How does a binder cover a surface where greasy and charged side chains sit side by side? Hydrocarbon is favorable to bury, but a charge taken out of water generally needs a polar partner. This site, built mostly from strands, mixes isoleucine and valine with glutamate and lysine. It belongs to a DUF6898 domain-containing protein from a Rhodospirillaceae bacterium, and the binder is a 122-residue nanobody.

Target sequence: MAKKESHGAIIEMITIGRYVKVTAVDTRTGIEASIVGDPRRGDRALREAGLLKLKYVMKKKAEDGRC

Starting nanobody: QVQLVESGGGLVQAGGSLRLSCAASGSTSGINYTGWYRQAPGKQRELVAVIFSSGQTWYADSVEGRSTISSDNAKNTVYLQLSSLKPEDTAVYYCNAVSNSLRNLDRYERYWGQGTQVTVSS

The two are predicted to dock like this:
């Protein structure tokens, strides 16, 4: 289920076999990041991992744009 | 690689409706999500709606309740139905598709259409 998070990101979570694919998309920029996680971690932990990956990707893109 | 072609834009009176289409061709099986963006003159491009391959959707506040994004997988086409149109909705509307695979989640391919003009008159 895709949800608007407090950080302005969309989170989609889907189960693929024994894994969960988490996609996070920043609504302001359209920058996206994905991770694969263990469904036993629970919904909150998986969303947090996806948001962390998105934060990393956005930071890296901002650094590249300043160079 | 994927090619995207938008259609369905045009001139419409305020209060009217339009359905925009984004037809995809090429290697479409890897598309993770398709989004619609719009850009009005003098403004930054903004994300309007997203549909994921899972069927999950998201809408920007500016169009929530007045728009529906959907897909027809048999036609490889994503639709954005706009209703209760306002002059503020006047913009070029672009579709964007993003693909990846479970084999390498860090490799994204991003594709854009050429855009279709929507003009809403009072």
């Amino acid at each position: 289920m895709a949800k608007k998070e407090s950080h302005g990101a969309i989170i989609e979570m889907i189960t693929i076999g024994r894994y969960v694919k988490v996609t996070a998309v920043d609504t302001r920029t359209g920058i996206e990041a994905s991770i694969v996680g263990d469904p036993r971690r629970g919904d909150r932990a998986l969303r947090e991992a996806g948001l962390l990956k998105l934060k990393y990707v956005m930071k890296k893109k901002a650094e590249d744009g300043r160079c | 690689q994927v090619q995207l072609v938008e259609s369905g834009g045009g001139l419409v009176q305020a209060g009217g409706s339009l359905r925009l289409s984004c037809a995809a061709s090429g290697s479409t099986s890897g598309i993770n999500y398709t989004g619609w963006y719009r850009q009005a003159p003098g403004k930054q491009r903004e994300l309007v709606a997203v549909i994921f391959s899972s069927g999950q959707t998201w809408y920007a506040d500016s169009v929530e309740g007045r728009s529906t994004i959907s897909s027809d997988n048999a036609k490889n086409t994503v639709y954005l139905q706009l209703s209760s149109l306002k002059p503020e909705d006047t913009a070029v509307y672009y579709c964007n598709a993003v693909s990846n695979s479970l084999r390498n989640l860090d490799r994204y391919e991003r594709y854009w259409g050429q855009g279709t003009q929507v003009t809403v008159s009072s």

All structures and binding outcomes here are computer predictions, not measurements. Residues are numbered sequentially along each chain, without an antibody numbering scheme. Each trial mutates the best nanobody so far, called the reference, and is compared with it.

What happens with R to S at position 110, in CDR3? Computed binding goes down. The binder's R110 hydrogen-bonds to the backbone of target G30, a reach that serine probably lacks. The variant cannot be placed reliably on the target, so its contacts are unknown, and the starting design remains the reference.

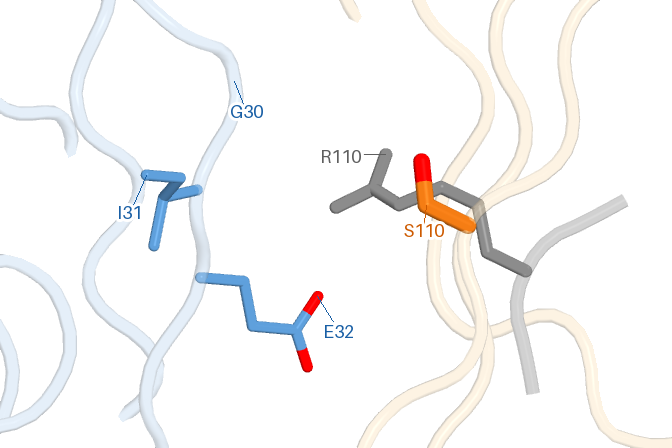
R to S at position 110 near target G30, I31 and E32, with the old side chain gray, the new one orange and the target's residues blue. The close-ups each come from a single predicted structure, whose polar contacts are dashed; the text follows the consensus of the predictions, so the two can differ.

How does N to K at position 32, in CDR1, fare? It is predicted to impair binding severely. The binder's N32 hydrogen-bonds to target T23. Lysine is longer and would bring a positive charge toward target K21, a possible explanation, though no dependable structure emerges to confirm it.

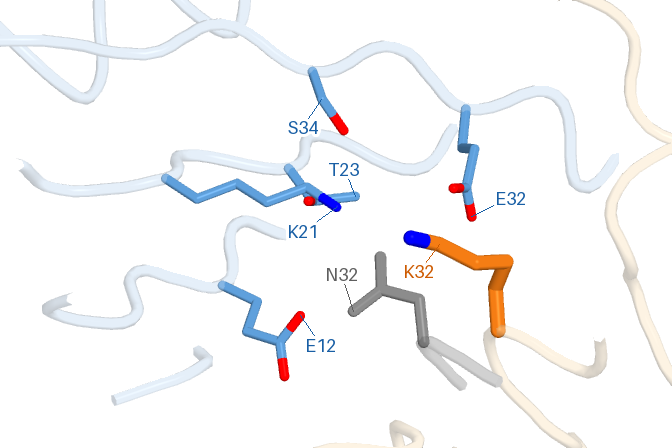
N to K at position 32, with target E12, K21, T23, E32 and S34.

What if N to K at position 32 comes with Y to F at position 33 and Y to W at position 108? Computed binding falls. In the reference, binder Y33 rests on target V25 and E32, while binder Y108, in CDR3, lies against target E32 and A33 and hydrogen-bonds to the backbone of target S34. Both lose their hydroxyls. The drop is milder than with the lysine alone, but the pose is too uncertain to say why.

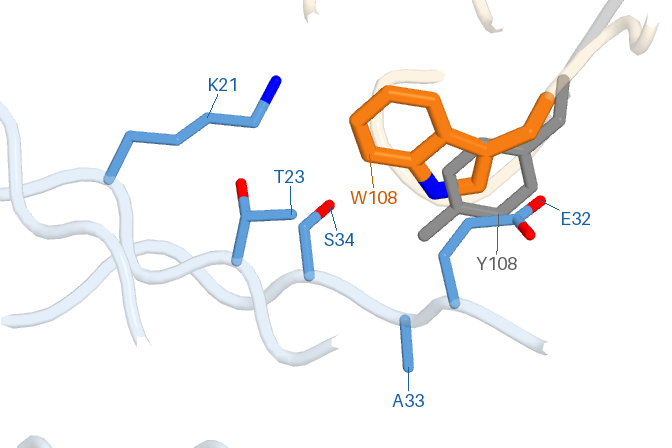
Y to W at position 108, with target K21, T23, E32, A33 and S34.

What does Y to I at position 33 do alone? Predicted binding is essentially unchanged. Isoleucine keeps the contact with target E32 and gives up the one with target V25, which suggests that the aromatic ring is dispensable here. With no gain, the reference keeps its tyrosine.

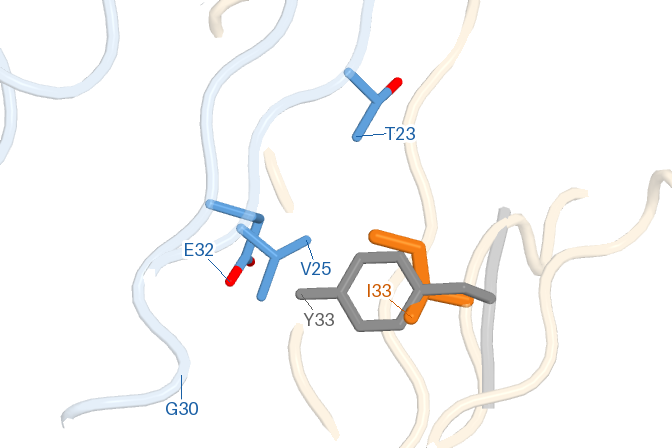
Y to I at position 33, with target T23, V25, G30 and E32.

And F to R at position 52, in CDR2? Computed binding drops sharply. The binder's F52 spreads across target A2, I10, E12, T23 and V25. Arginine could in principle pair with the glutamate, but it would also put a charge against the hydrocarbon of target I10 and V25. No trustworthy pose is found for it.

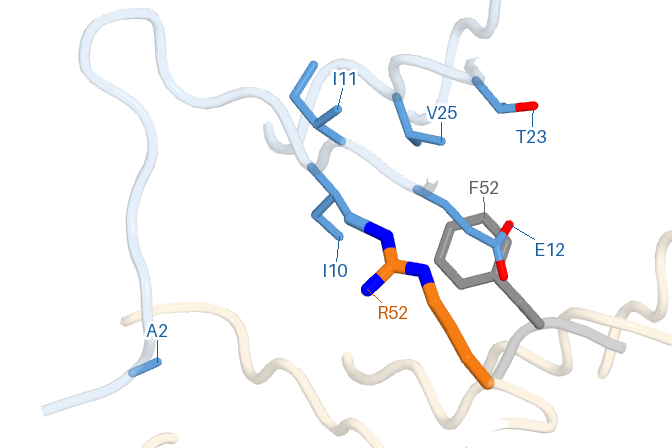
F to R at position 52, with target A2, I10, I11, E12, T23 and V25.

How about F to V at position 52? This is predicted to impair binding greatly, and the variant's placement is again uncertain. Valine is nonpolar but much smaller, so it probably cannot span the target surface from I10 to V25 as the ring does.

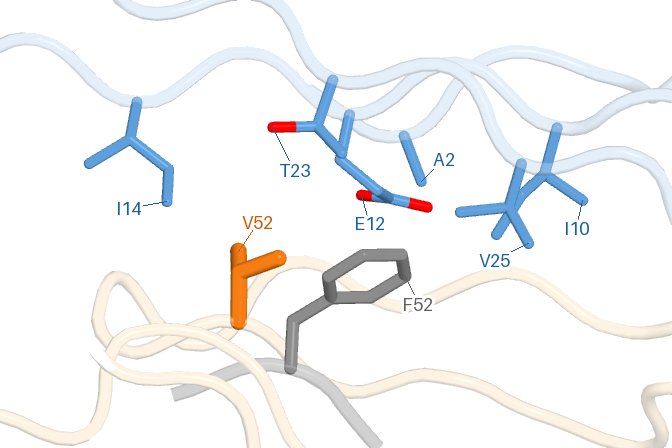
F to V at position 52, with target A2, I10, E12, I14, T23 and V25.

What follows from F to K at position 52? Computed binding goes far down, with no reliable complex to inspect. Lysine offers length, but no flat face to lay on target I10 and V25. Together, the three substitutions suggest that this position needs a side chain both broad and nonpolar, and F52 stays.

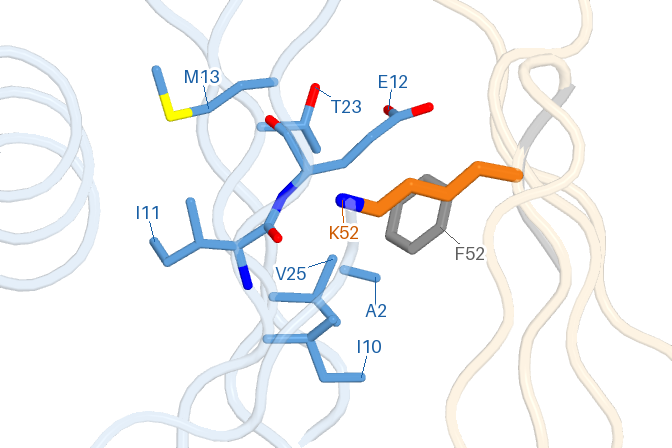
F to K at position 52, with the variant laid onto the earlier design's pose beside target I10, E12, T23 and V25.

What is the effect of N to Q at position 100, in CDR3? It is predicted to improve binding. Asparagine hydrogen-bonds to target K21, and glutamine keeps that bond while adding one to target S34. The extra methylene probably lets the same amide chemistry reach both partners. This design becomes the reference.

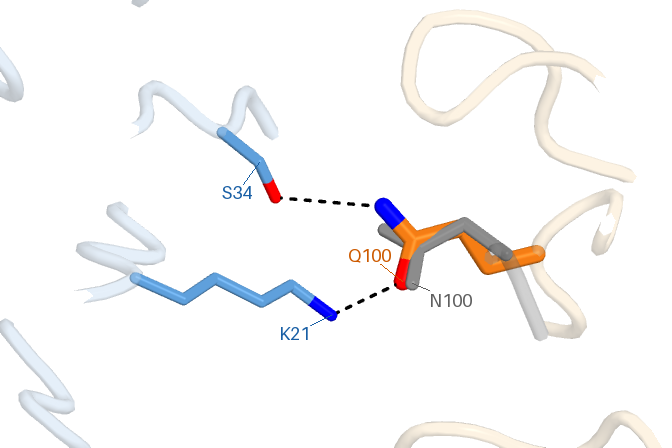
N to Q at position 100, with target K21 and S34.

Where does N to W at position 32 lead? Computed binding goes down. In the new reference, binder N32 only grazes target E12, K21 and T23. Tryptophan hydrogen-bonds to target E12 and presses against target T23 and E32, but binder V98 loses touch with target E32, and binder Y108 with target A33. The bulky ring may gain its contacts at its neighbors' expense, and it is not kept.

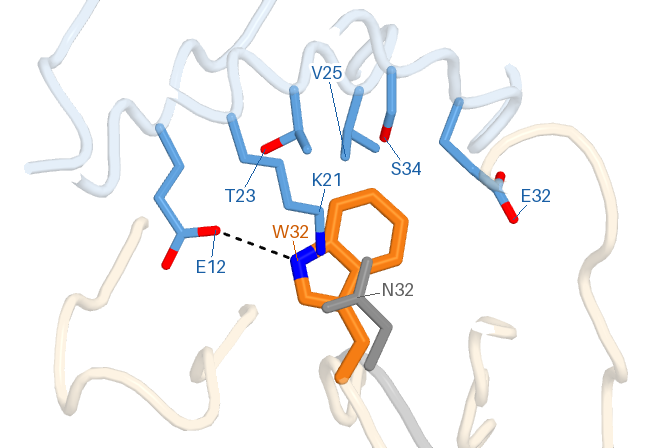
N to W at position 32, with target E12, K21, T23, V25, E32 and S34.

What comes of combining Y to L at position 33, Q to N at position 56 and Q to W at position 100? The set is predicted to impair binding. Binder L33 still touches target E32, but lacks the tyrosine's contact with V25 and its hydrogen bonds to E32 and the G30 backbone. In CDR2, binder N56 bonds to target E12 in place of the M13 backbone. Binder W100 leans on target K21 and V36, giving up the bonds to K21 and S34. Lost hydrogen bonds are a plausible cost, but no single mutation can be blamed, and none is carried forward.

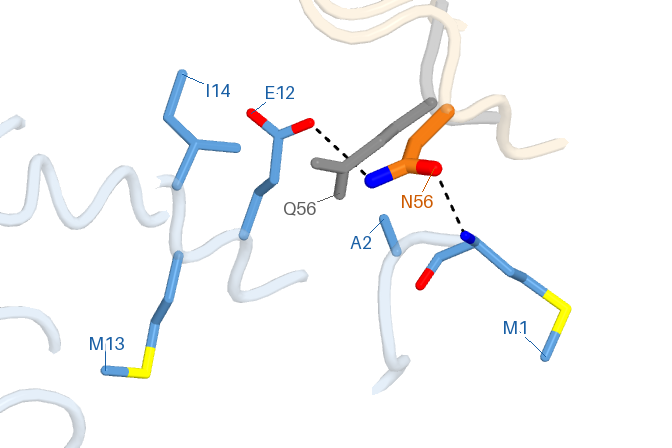
Q to N at position 56, with target M1, A2, E12, M13 and I14.

How does the nanobody respond to W to I at position 58, in CDR2? Computed binding plunges. The binder's W58 covers target I10 and T27, and the smaller isoleucine probably leaves part of that surface bare. This is an inference, since the variant has no dependable pose. The tryptophan stays.

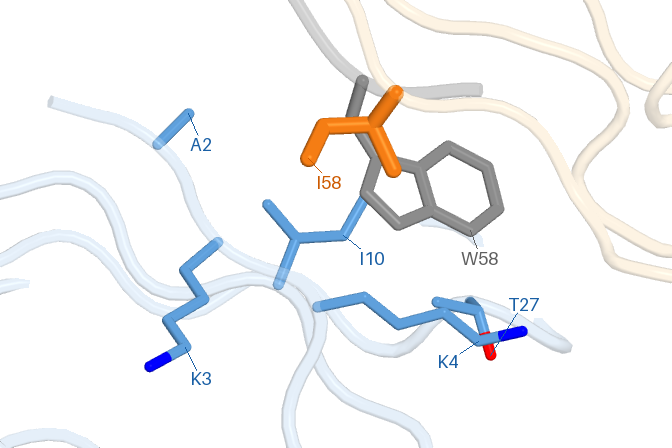
W to I at position 58, with target A2, K3, K4, I10 and T27.

What about Q to L at position 56? Computed binding goes up. Glutamine touches target M1 and hydrogen-bonds to the backbone of target M13, whereas leucine lies against target E12, and binder F52 loses its contact with target A2. Leucine may suit the hydrocarbon stem of the glutamate, though the contacts alone do not clearly explain the gain. L56 joins Q100 in the reference.

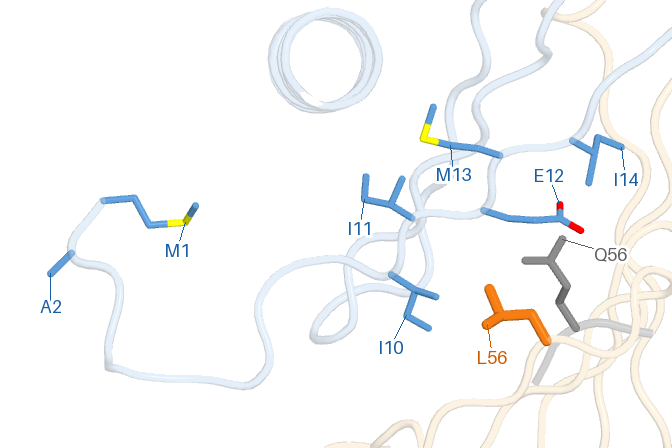
Q to L at position 56, with target M1, A2, E12, M13 and I14.

What happens with Y to K at position 33, Q to G at position 100 and Y to P at position 108 together? They are predicted to impair binding heavily. Binder K33 still lies against target V25 and E32, but without the hydrogen bond to E32. Glycine gives up the bonds to target K21 and S34, and proline merely brushes target E32. Binder V50 and R110 also lose their holds on target I10 and G30, although binder Y37 and S54 gain contacts. The loss of so much polar bonding may be responsible, but the three effects cannot be separated. The reference stands.

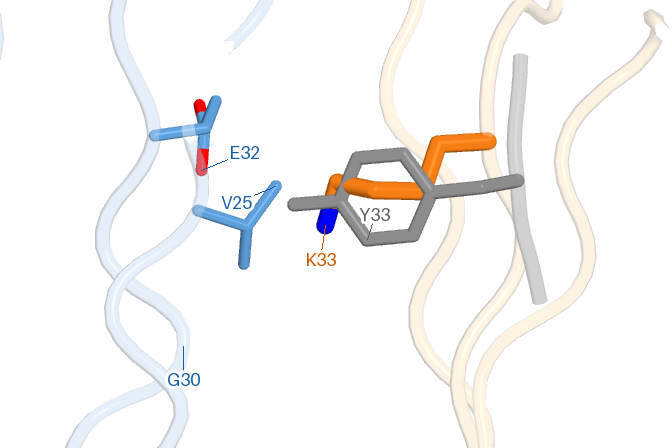
Y to K at position 33, with target V25, G30 and E32.

And Y to D at position 33 with S to R at position 53 and R to N at position 107? This combination is predicted to improve binding. Binder D33 gives up the tyrosine's contacts and sits near target E32, where two negative charges would normally repel. Binder R53, in CDR2, just reaches target E12, which the serine did not, and CDR3 position 107 makes no lasting contact before or after. Binder N32 gains a hydrogen bond to target K21. That bond or attraction between R53 and the glutamate may help, but the contacts explain little and no mutation can be singled out. All three enter the reference.

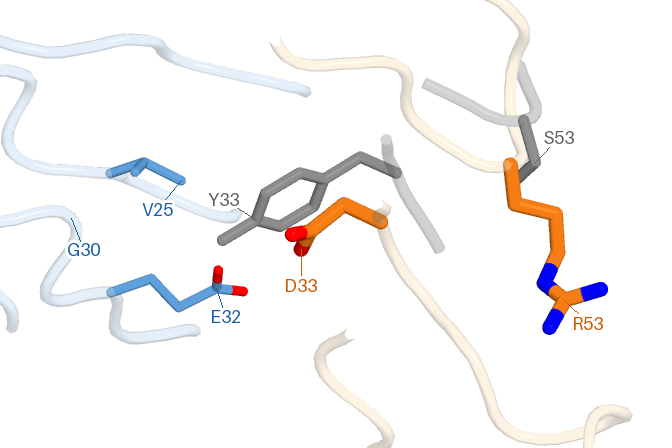
Y to D at position 33 and S to R at position 53, with target V25, G30 and E32.

What do D to Y at position 33, V to L at position 50 and W to F at position 58 do as a group? Computed binding falls steeply. The restored tyrosine regains target V25 and E32, and binder L50 touches target I10 as valine did. Binder F58 keeps target I10 and T27 while exchanging E5 for K4, and binder N32 loses its bond to target K21. A smaller ring at 58 or crowding at 50 could be costly, but neither is tested alone. The reference is unchanged.

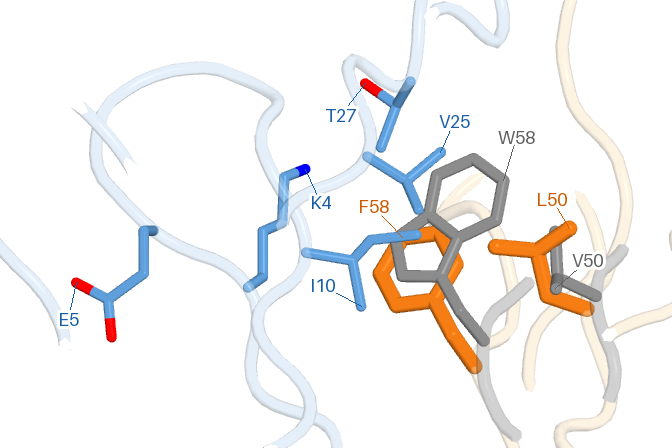
W to F at position 58 and V to L at position 50, with target K4, E5, I10, V25 and T27.

How does L to F at position 105, in CDR3, turn out? It is predicted to impair binding by a wide margin. The binder's L105 rests on target V36, while phenylalanine only skims target I16 and the whole nanobody shifts. The rigid ring probably does not fit where the branched side chain sits, so leucine is retained.

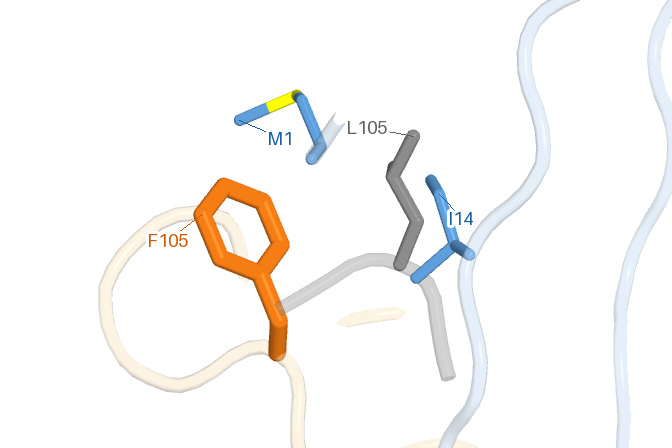
L to F at position 105, with the old binder laid onto the new pose and target M1 and I14 drawn.

What does Y to P at position 108 do by itself? Computed binding rises. Proline makes no persistent contact with the target, giving up the tyrosine's hold on E32, A33 and the S34 backbone. Yet binder N32 gains a hydrogen bond to target E12, binder Q100 gains one to target T23, and binder L102 meets target I16. Proline restricts the backbone and may shape CDR3 so that other residues sit better. The same mutation appeared earlier in a heavily impaired triple variant, so a group's result need not hold for each member. This time it is kept.

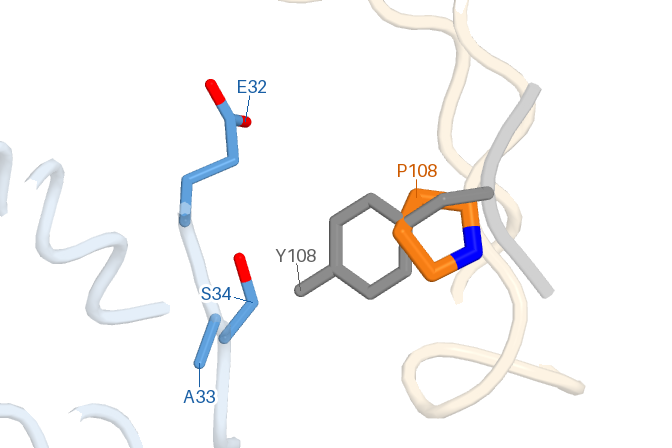
Y to P at position 108, with target E32, A33 and S34.

This design is the best of the run, with a confidently modelled interface and far better predicted binding than the start. It carries D33, R53, L56, Q100, N107 and P108.

Final nanobody: QVQLVESGGGLVQAGGSLRLSCAASGSTSGINDTGWYRQAPGKQRELVAVIFRSGLTWYADSVEGRSTISSDNAKNTVYLQLSSLKPEDTAVYYCNAVSQSLRNLDNPERYWGQGTQVTVSS

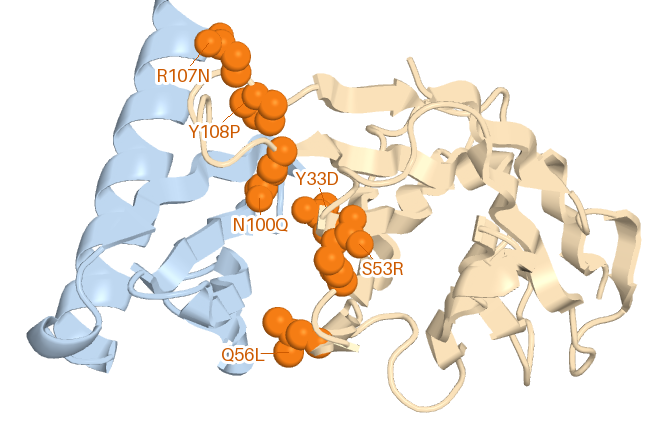
The whole final complex, with the target pale blue, the binder pale orange and the side chains that differ from the start as orange spheres.

For this target, the predictions favor large aromatic side chains on the patch around target I10: binder F52 over I10, E12 and V25, and binder W58 over I10 and T27. They also favor leucine at binder position 56, against target K3 and E12, and at 105, which ends up against target K21 and S34. The polar part of the site suits neutral amides, with binder N32 bonding to target E12 and K21, and binder Q100 to target K21, T23 and S34. Binder R110 is worth keeping for its bond to the target G30 backbone. The salt bridge from binder D106 to target K53 is present at both start and finish, but is never tested.

Binder positions 33 and 108 do not appear to need their tyrosines, and proline is favored at 108 in the final setting, while D33, R53 and N107 are supported only as a set. The predictions argue against a small or positively charged side chain at binder position 52, isoleucine at 58, lysine or tryptophan at 32, phenylalanine at 105 and serine at 110.